Researcher: How does a small protein grip a surface that mixes acidic side chains, arginines and exposed backbone? That is the problem posed by this site on lysozyme from Sutterella wadsworthensis.

The target sequence is MKNFGEYSAESAMDFIEAWEGCRLQAYKCPAGVWTIGVGHTGPDVHEGDEITYAQSRELLRKDIEAVVKALAPFVNVHVTEGQYVALVSLAFNVGASYVVHNCPRLMRALNAGDVEQAAHQFLDITKAGGKELPGLVRRRKSEAKLFLGED

The starting minibinder, of 69 residues, is MKKFKLVQLAADYAIFEDENGKELYLTEDEKDKITKEEKEGFIKALENPKIEGIKEQNKEYWLEFLKSI

In silico complex, binder last:
């Protein structure tokens, strides 16, 4: 176990890419935002852009590093690699600010060392647009399992 | 038989493109919206994917899912 910010973004890349998918040609997501790679958005993404898989991996690394930078000030305990990956994956999916400010039971349990309760709180974050989605249920369960150190 | 190509493969969805460039989403909660012809075409596209970054576990999941419906 070590400080949250001391883990490499590399540790989380394969897990997040598996859940998010990868698309090397720019597309509009359902919200109308230009997207490329592994869920990457921003002012650098334009209609007609195409990237290589290596470029997609580098964008993902930078995006994970940004998520870690946003989360690290609020993680006051040492974590396992599985806990690091699970937290980063959740924050990548729903936003780091959302995890920090809108998931107080998760953050409180995490910072109290209550691993079982923190893992359980992942299972409540299963809705998009007010509707529980089976894919989010599966993702949260996979993240909770990883957080508990289960295979 | 309609021909599809795999465009994107995630753990919780897949996207296919038909011959006219129309994108079709595959998700668990909309399984009743796919036709038998689409199901068969999606399976063939997953068995011979032409895109990079495929996670084998995602391919296995969606193949098993499609064969089960």
């Amino acid at each position: 176990m070590k400080n949250f910010g001391e883990y490499s973004a590399e540790s989380a890349m394969d897990f997040i890419e598996a859940w998010e998918g990868c698309r090397l040609q720019a597309y509009k997501c359902p919200a109308g935002v230009w997207t490329i790679g592994v869920g990457h958005t921003g002012p650098d993404v334009h209609e007609g852009d195409e990237i290589t898989y290596a470029q997609s991996r580098e964008l993902l690394r930078k995006d994970i590093e940004a998520v870690v930078k946003a989360l690290a000030p609020f993680v006051n305990v040492h974590v396992t690699e599985g806990q690091y990956v699970a937290l980063v994956s959740l924050a990548f999916n729903v936003g780091a600010s959302y995890v920090v400010h809108n998931c107080p039971r998760l953050m409180r349990a995490l910072n109290a060392g209550d691993v079982e309760q923190a893992a359980h709180q992942f299972l409540d974050i299963t809705k998009a647009g007010g509707k529980e989605l089976p894919g989010l249920v599966r993702r949260r369960k996979s993240e909770a399992k990883l957080f508990l150190g289960e295979d | 038989m309609k021909k599809f190509k795999l465009v994107q493969l995630a753990a919780d969805y897949a996207i296919f493109e038909d011959e006219n460039g129309k994108e079709l989403y595959l998700t668990e909660d909309e399984k009743d919206k796919i036709t038998k012809e689409e199901k068969e075409g999606f399976i063939k596209a997953l068995e011979n994917p032409k895109i990079e970054g495929i996670k084998e576990q995602n391919k296995e999941y969606w193949l098993e899912f499609l064969k089960s419906i």

Modeller: Every structure and effect here is computed, with no binding measurements behind it. The binder's loop around Ala11 hydrogen-bonds to the target backbone at Ala18 and Glu20. Salt bridges surround it: binder Glu23 with target Arg23, binder Glu28 with target Arg138, and binder Lys55 with target Asp14 and Glu17. This design is the current lead, and each trial modifies whichever design holds that place.

Researcher: What does L9N+G53R+Y61Q do?

Modeller: It is expected to hurt. In the binder's second helix, Gln61 keeps tyrosine's hydrogen bond and packing with target Arg138. Binder Arg53 adds packing against target Cys22 and Tyr53, while Asn9 stays peripheral. However, binder Ala11 shifts its backbone bond from target Ala18 to Trp19 and loses Arg138, which may outweigh the gains.

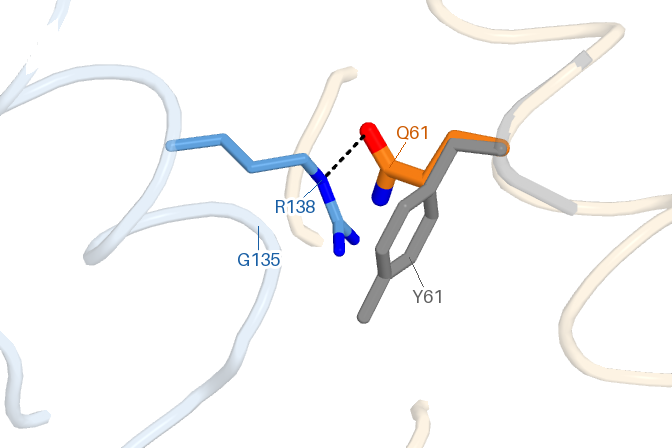
Y61Q near target Gly135 and Arg138, with the old binder laid onto the new pose, the old side chain gray, the new one orange and target residues blue. Each close-up shows one of several predicted models, with close polar atoms joined by dashes; the description keeps to bonds found in a majority of the models.

Researcher: And E28D+E52M?

Modeller: Predicted binding is much weaker. Both positions lie in binder loops. Asp28 keeps the salt bridge to target Arg138 but, being a carbon shorter, no longer rests on Pro134. Binder Met52 gives up glutamate's contact with target Tyr53, and binder Tyr61 loses its hydrogen bond. Either mutation could be responsible.

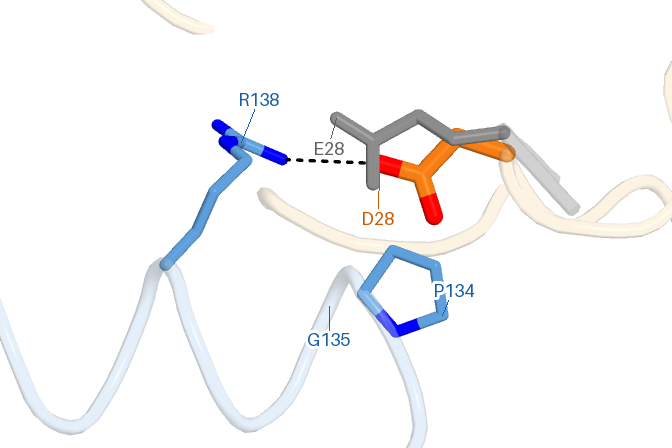
E28D beside target Pro134, Gly135 and Arg138.

Researcher: How does Q8K+G53P+E60K fare?

Modeller: It is expected to hurt badly. On the binder's first strand, Gln8 lies against target Cys22 and Arg23; lysine keeps Arg23 and hydrogen-bonds to Tyr27 and the Glu20 backbone. Binder Pro53 adds packing, and Lys60 makes no lasting contact. The cost may lie elsewhere, since binder Tyr13, Glu52 and Lys55 lose their links to target Glu20, Tyr53 and Asp14, respectively.

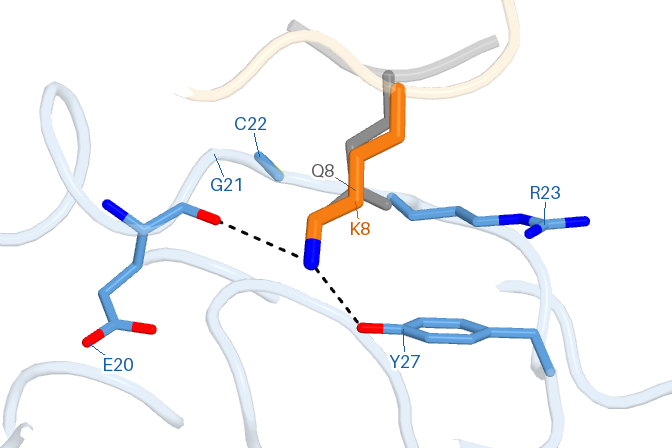
Q8K among target Glu20, Gly21, Cys22, Arg23 and Tyr27.

Researcher: What about A10Q+Y13R?

Modeller: That variant is predicted to bind far more weakly. Within the binder loop, Gln10 takes over Tyr13's hydrogen bond to the target Glu20 backbone, while Arg13 only grazes target Pro30. Binder Asp12 also comes away from target Trp19. Replacing a bond apparently need not preserve the loop's fit.

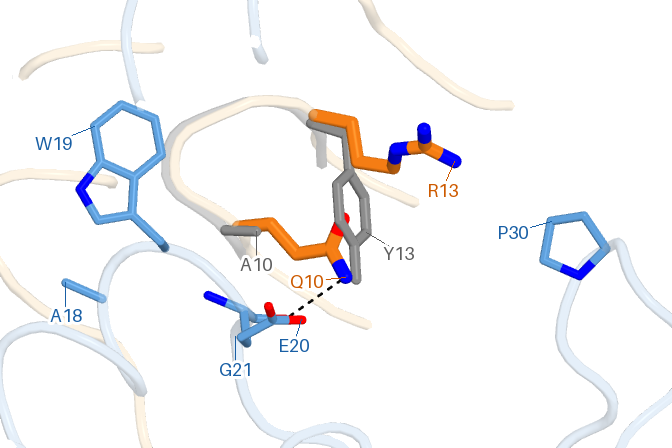
A10Q+Y13R with target Ala18 through Gly21 and Pro30.

Researcher: What happens with E28D+Q57M+Y61V?

Modeller: Much weaker binding is predicted, and the binder cannot be placed reliably. In the current lead, binder Glu28 and Tyr61 both hold target Arg138, while binder Gln57 just brushes target Ala18. Shortening both partners of that arginine may undermine the patch.

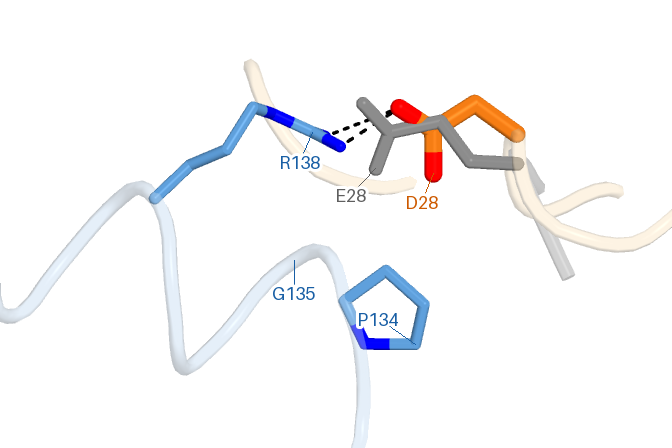
E28D and target residues Pro134, Gly135 and Arg138.

Researcher: And A10G+E23H?

Modeller: The pair is expected to hurt greatly, leaving no dependable binding geometry. Histidine on the binder's third strand removes the negative charge that pairs with target Arg23. Binder Ala10 has little contact to lose, though glycine could loosen its loop. Neither effect is isolated.

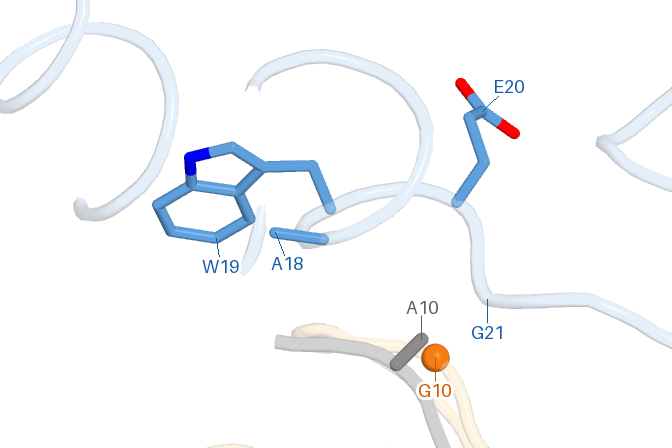
A10G near target Ala18, Trp19, Glu20 and Gly21.

Researcher: What comes of K55R+Y61W?

Modeller: It is predicted to bind more weakly. Binder Arg55 keeps lysine's salt bridges, remains near the like charge of target Arg57, and adds a hydrogen bond to target Tyr53. Binder Glu52 moves from that tyrosine to target Leu24. Binder Trp61 still lies against target Arg138, without the hydrogen bond. These exchanges don't clearly explain the decline.

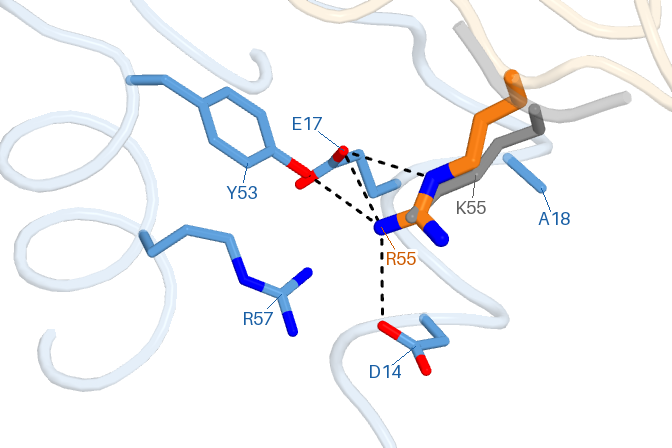
K55R with target Asp14, Glu17, Ala18, Tyr53 and Arg57.

Researcher: How about Q8R+Y61E?

Modeller: This is expected to hurt severely, and the new contacts are too uncertain to read. Binder Arg8 would put positive charge beside target Arg23. Binder Glu61 might seem a natural partner for target Arg138, but it removes the ring that lies against that side chain.

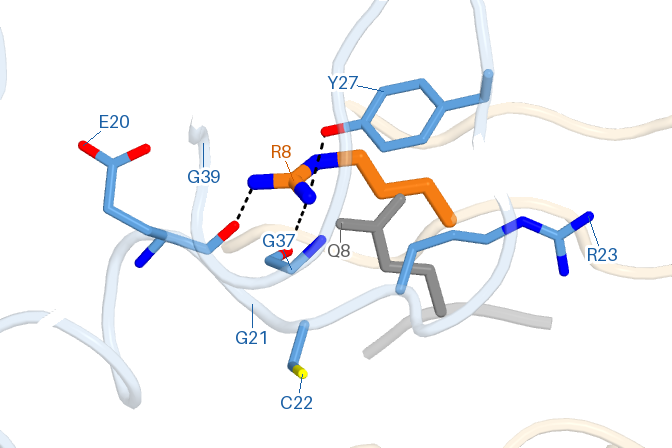
Q8R near target Glu20 through Arg23 and Tyr27.

Researcher: What does A11Y+I15E give?

Modeller: Far weaker predicted binding, with no trustworthy placement. Binder Ala11 sits against target Trp19 while its backbone bonds to Ala18 and Arg138, so a tyrosine probably lacks room. Binder Ile15, on the second strand, only skims target Arg23, though a charge there could disturb the fold.

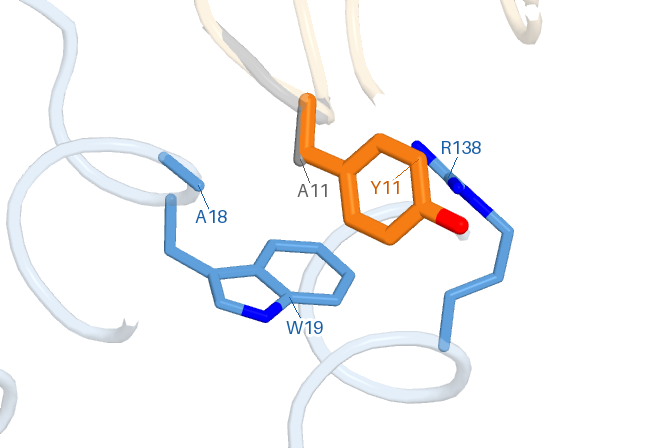
A11Y beside target Ala18, Trp19 and Arg138.

Researcher: And Q8F+K55H?

Modeller: Predicted binding is essentially unchanged, so the current lead stays. Binder Phe8 covers target Gly21 as well as Cys22 and Arg23. Binder His55 trades the salt bridges for a hydrogen bond to target Glu17 and packing across the same patch. Binder Asp12 loses its contact with target Trp19, and binder Tyr13 its hydrogen bond. The charge at binder position 55 seems negotiable.

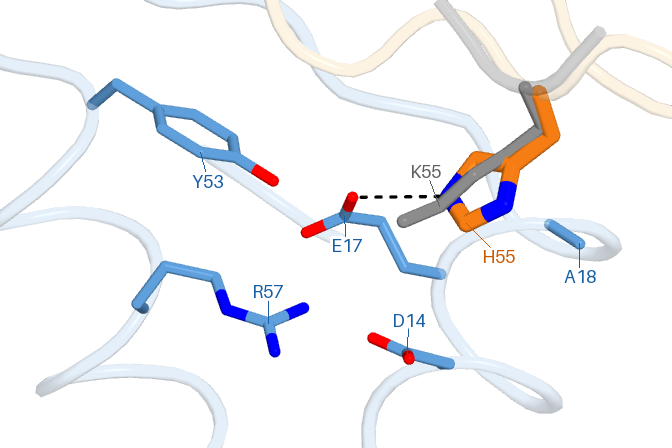
K55H among target Asp14, Glu17, Ala18, Tyr53 and Arg57.

Researcher: What is the effect of A10L+N58Y?

Modeller: It is expected to hurt a great deal, and no convincing complex emerges. Asn58, in the binder's second helix, hydrogen-bonds to the backbone of target Ala18, and tyrosine is probably too long to do the same. Binder Leu10 may also crowd the neighbouring target backbone.

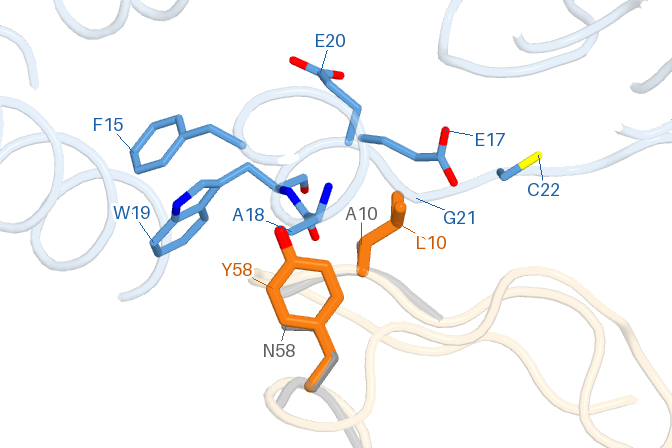
A10L+N58Y laid onto the earlier design's pose, near target Phe15 and Glu17 through Cys22.

Researcher: What about A11Y+E28Y?

Modeller: The design is predicted to bind much more weakly, with its position unresolved. Binder Tyr11 again brings bulk to the close approach at target Trp19, while binder Tyr28 cannot form glutamate's salt bridge with target Arg138. Either could be enough.

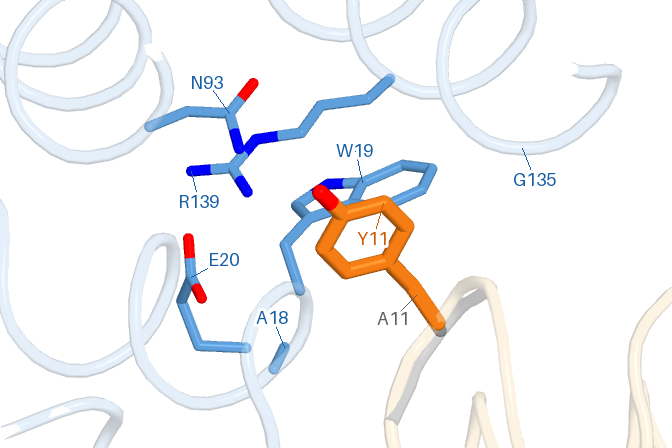
A11Y laid onto the earlier design's pose, near target Ala18, Trp19, Glu20, Asn93, Gly135 and Arg139.

Researcher: How does K36E+K55S+Q57I do?

Modeller: It is expected to hurt substantially. Binder Ser55 touches only target Ala18, abandoning the acidic pair. Neither Ile57 nor Glu36, in the binder's first helix, makes a stable contact. Binder Gln8 gains hydrogen bonds, Ala11 switches its backbone partner to target Trp19, and binder Asp12 leaves that tryptophan. Since the His55 variant tolerates losing the salt bridges, their loss alone is an unlikely explanation.

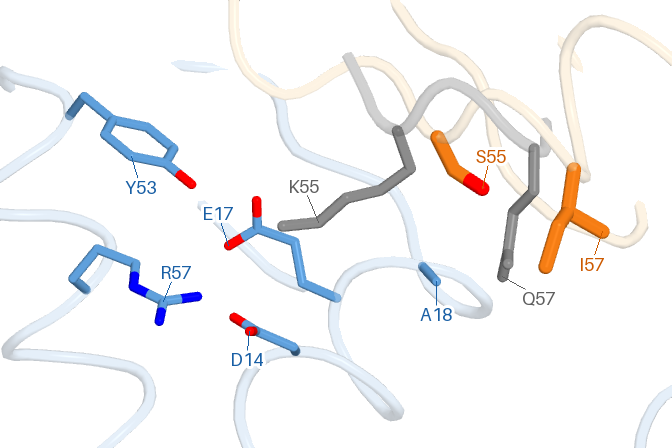
K55S+Q57I with target Asp14, Glu17, Ala18, Tyr53 and Arg57.

Researcher: And A11G+K55Y+Y61F?

Modeller: It is predicted to bind much more tightly and becomes the current lead, carrying all three mutations forward. Binder Gly11 exchanges alanine's packing on target Trp19 for a backbone hydrogen bond to it, releasing Ala18 but keeping Arg138. Removing the methyl group may let the loop settle more comfortably. Binder Phe61 stays against target Arg138 without a hydroxyl, and binder Tyr55 has no persistent contact.

Elsewhere, binder Gln8 bonds to target Tyr27, and binder Tyr25 and Glu52 reach target Pro30 and Leu24, respectively. Some contacts go, including binder Tyr13's hydrogen bond. No single mutation can take the credit.

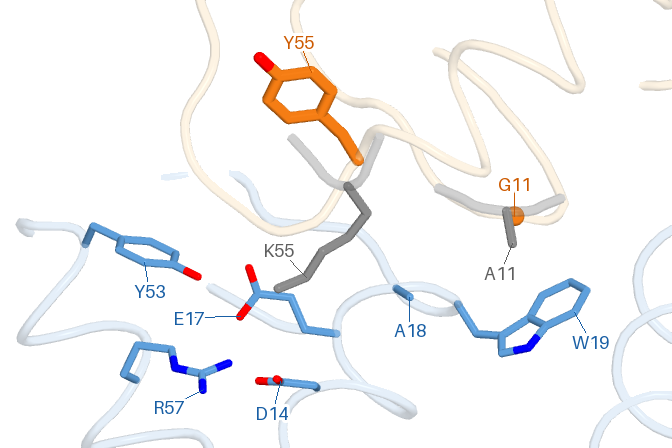
A11G+K55Y with target Asp14, Glu17, Ala18, Trp19, Tyr53 and Arg57.

Researcher: What does Y13H+P49T do to that design?

Modeller: It is expected to help, and both mutations join the current lead. Binder His13, like the tyrosine before it, scarcely meets target Glu20, and binder loop position 49 has no regular partner either way, so the effect is probably indirect. Binder Gly11 adds a backbone bond to target Ala18, and binder Glu28 adds packing against target Arg138. Binder Gln8 swaps hydrogen bonds for contact with target Gly21, while binder Asp29 loses its salt bridge to target Lys131.

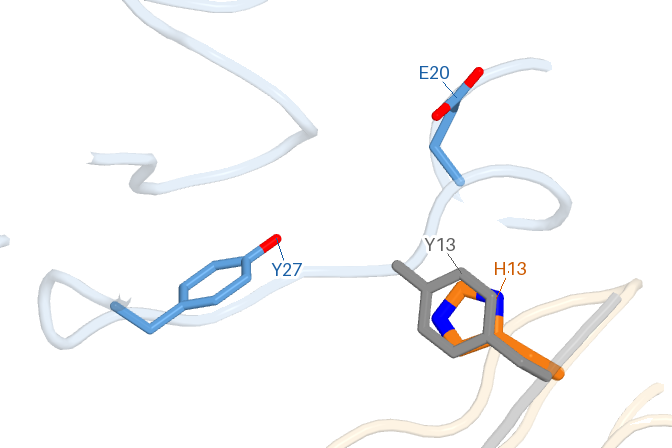
Y13H near target Glu20 and Tyr27.

Researcher: And L9F+E28V?

Modeller: Predicted binding is far weaker, so neither mutation is kept. Binder Val28 still touches target Pro134 but loses both packing and charge pairing with Arg138, and binder Asp29 slips off that proline. Binder position 9 has little contact as leucine or phenylalanine, making the lost glutamate the likelier cause.

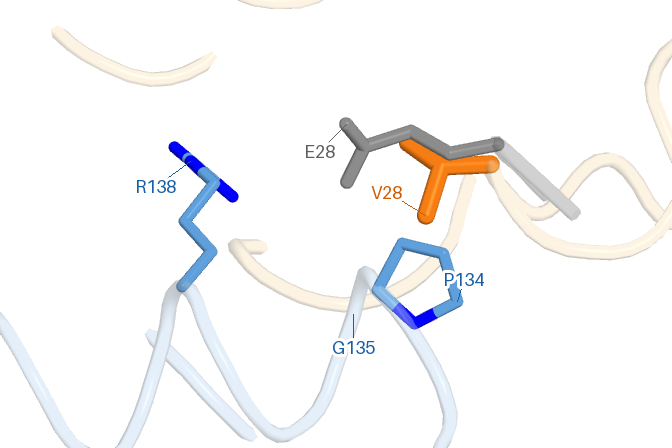
E28V beside target Pro134, Gly135 and Arg138.

Researcher: Which design comes out best overall?

Modeller: The one carrying A11G+Y13H+P49T+K55Y+Y61F, which has a confidently modelled interface and is predicted to bind much more tightly than the start.

Its sequence is MKKFKLVQLAGDHAIFEDENGKELYLTEDEKDKITKEEKEGFIKALENTKIEGIYEQNKEFWLEFLKSI

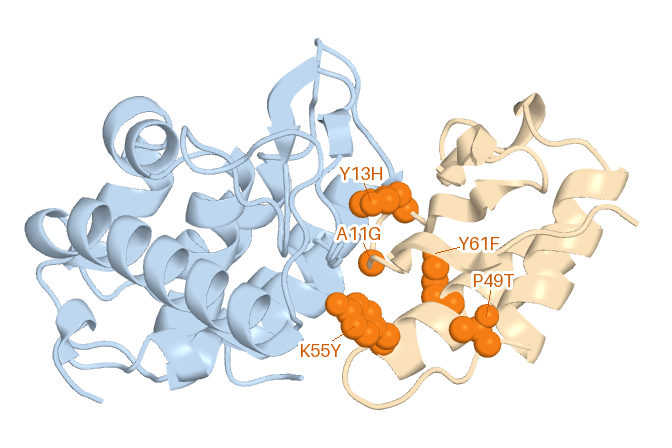
The whole final complex, with the target pale blue, the binder pale orange and side chains that differ from the start as orange spheres.

Researcher: So what does this target want from a binder?

Modeller: The mutations come in groups, so these preferences are inferences. The predictions favor close backbone pairing with target Ala18 and Trp19, supplied by a tiny residue, Gly11, at the centre of the binder's interface. Binder Asp12 supports it against target Trp19 and Gly135, and the short amide of binder Asn58 also bonds to Ala18.

They also favor meeting each target arginine with both an acid and a packing surface: binder Glu28 and Phe61 for Arg138, and binder Glu23, Val7 and Gln8 for Arg23. The target's acidic patch appears not to need a positive partner, since in the best design binder Ile54 rests against Asp14 and Glu17, and binder Tyr55 hydrogen-bonds to the latter.

On the binder, the predictions argue against bulk at positions 11 and 58, positive charge at 8, removing the acid at 23, and giving up the six-membered ring at 61. Every variant that replaces Glu28, even with aspartate, is predicted to bind far more weakly, so they favor keeping both its charge and its reach.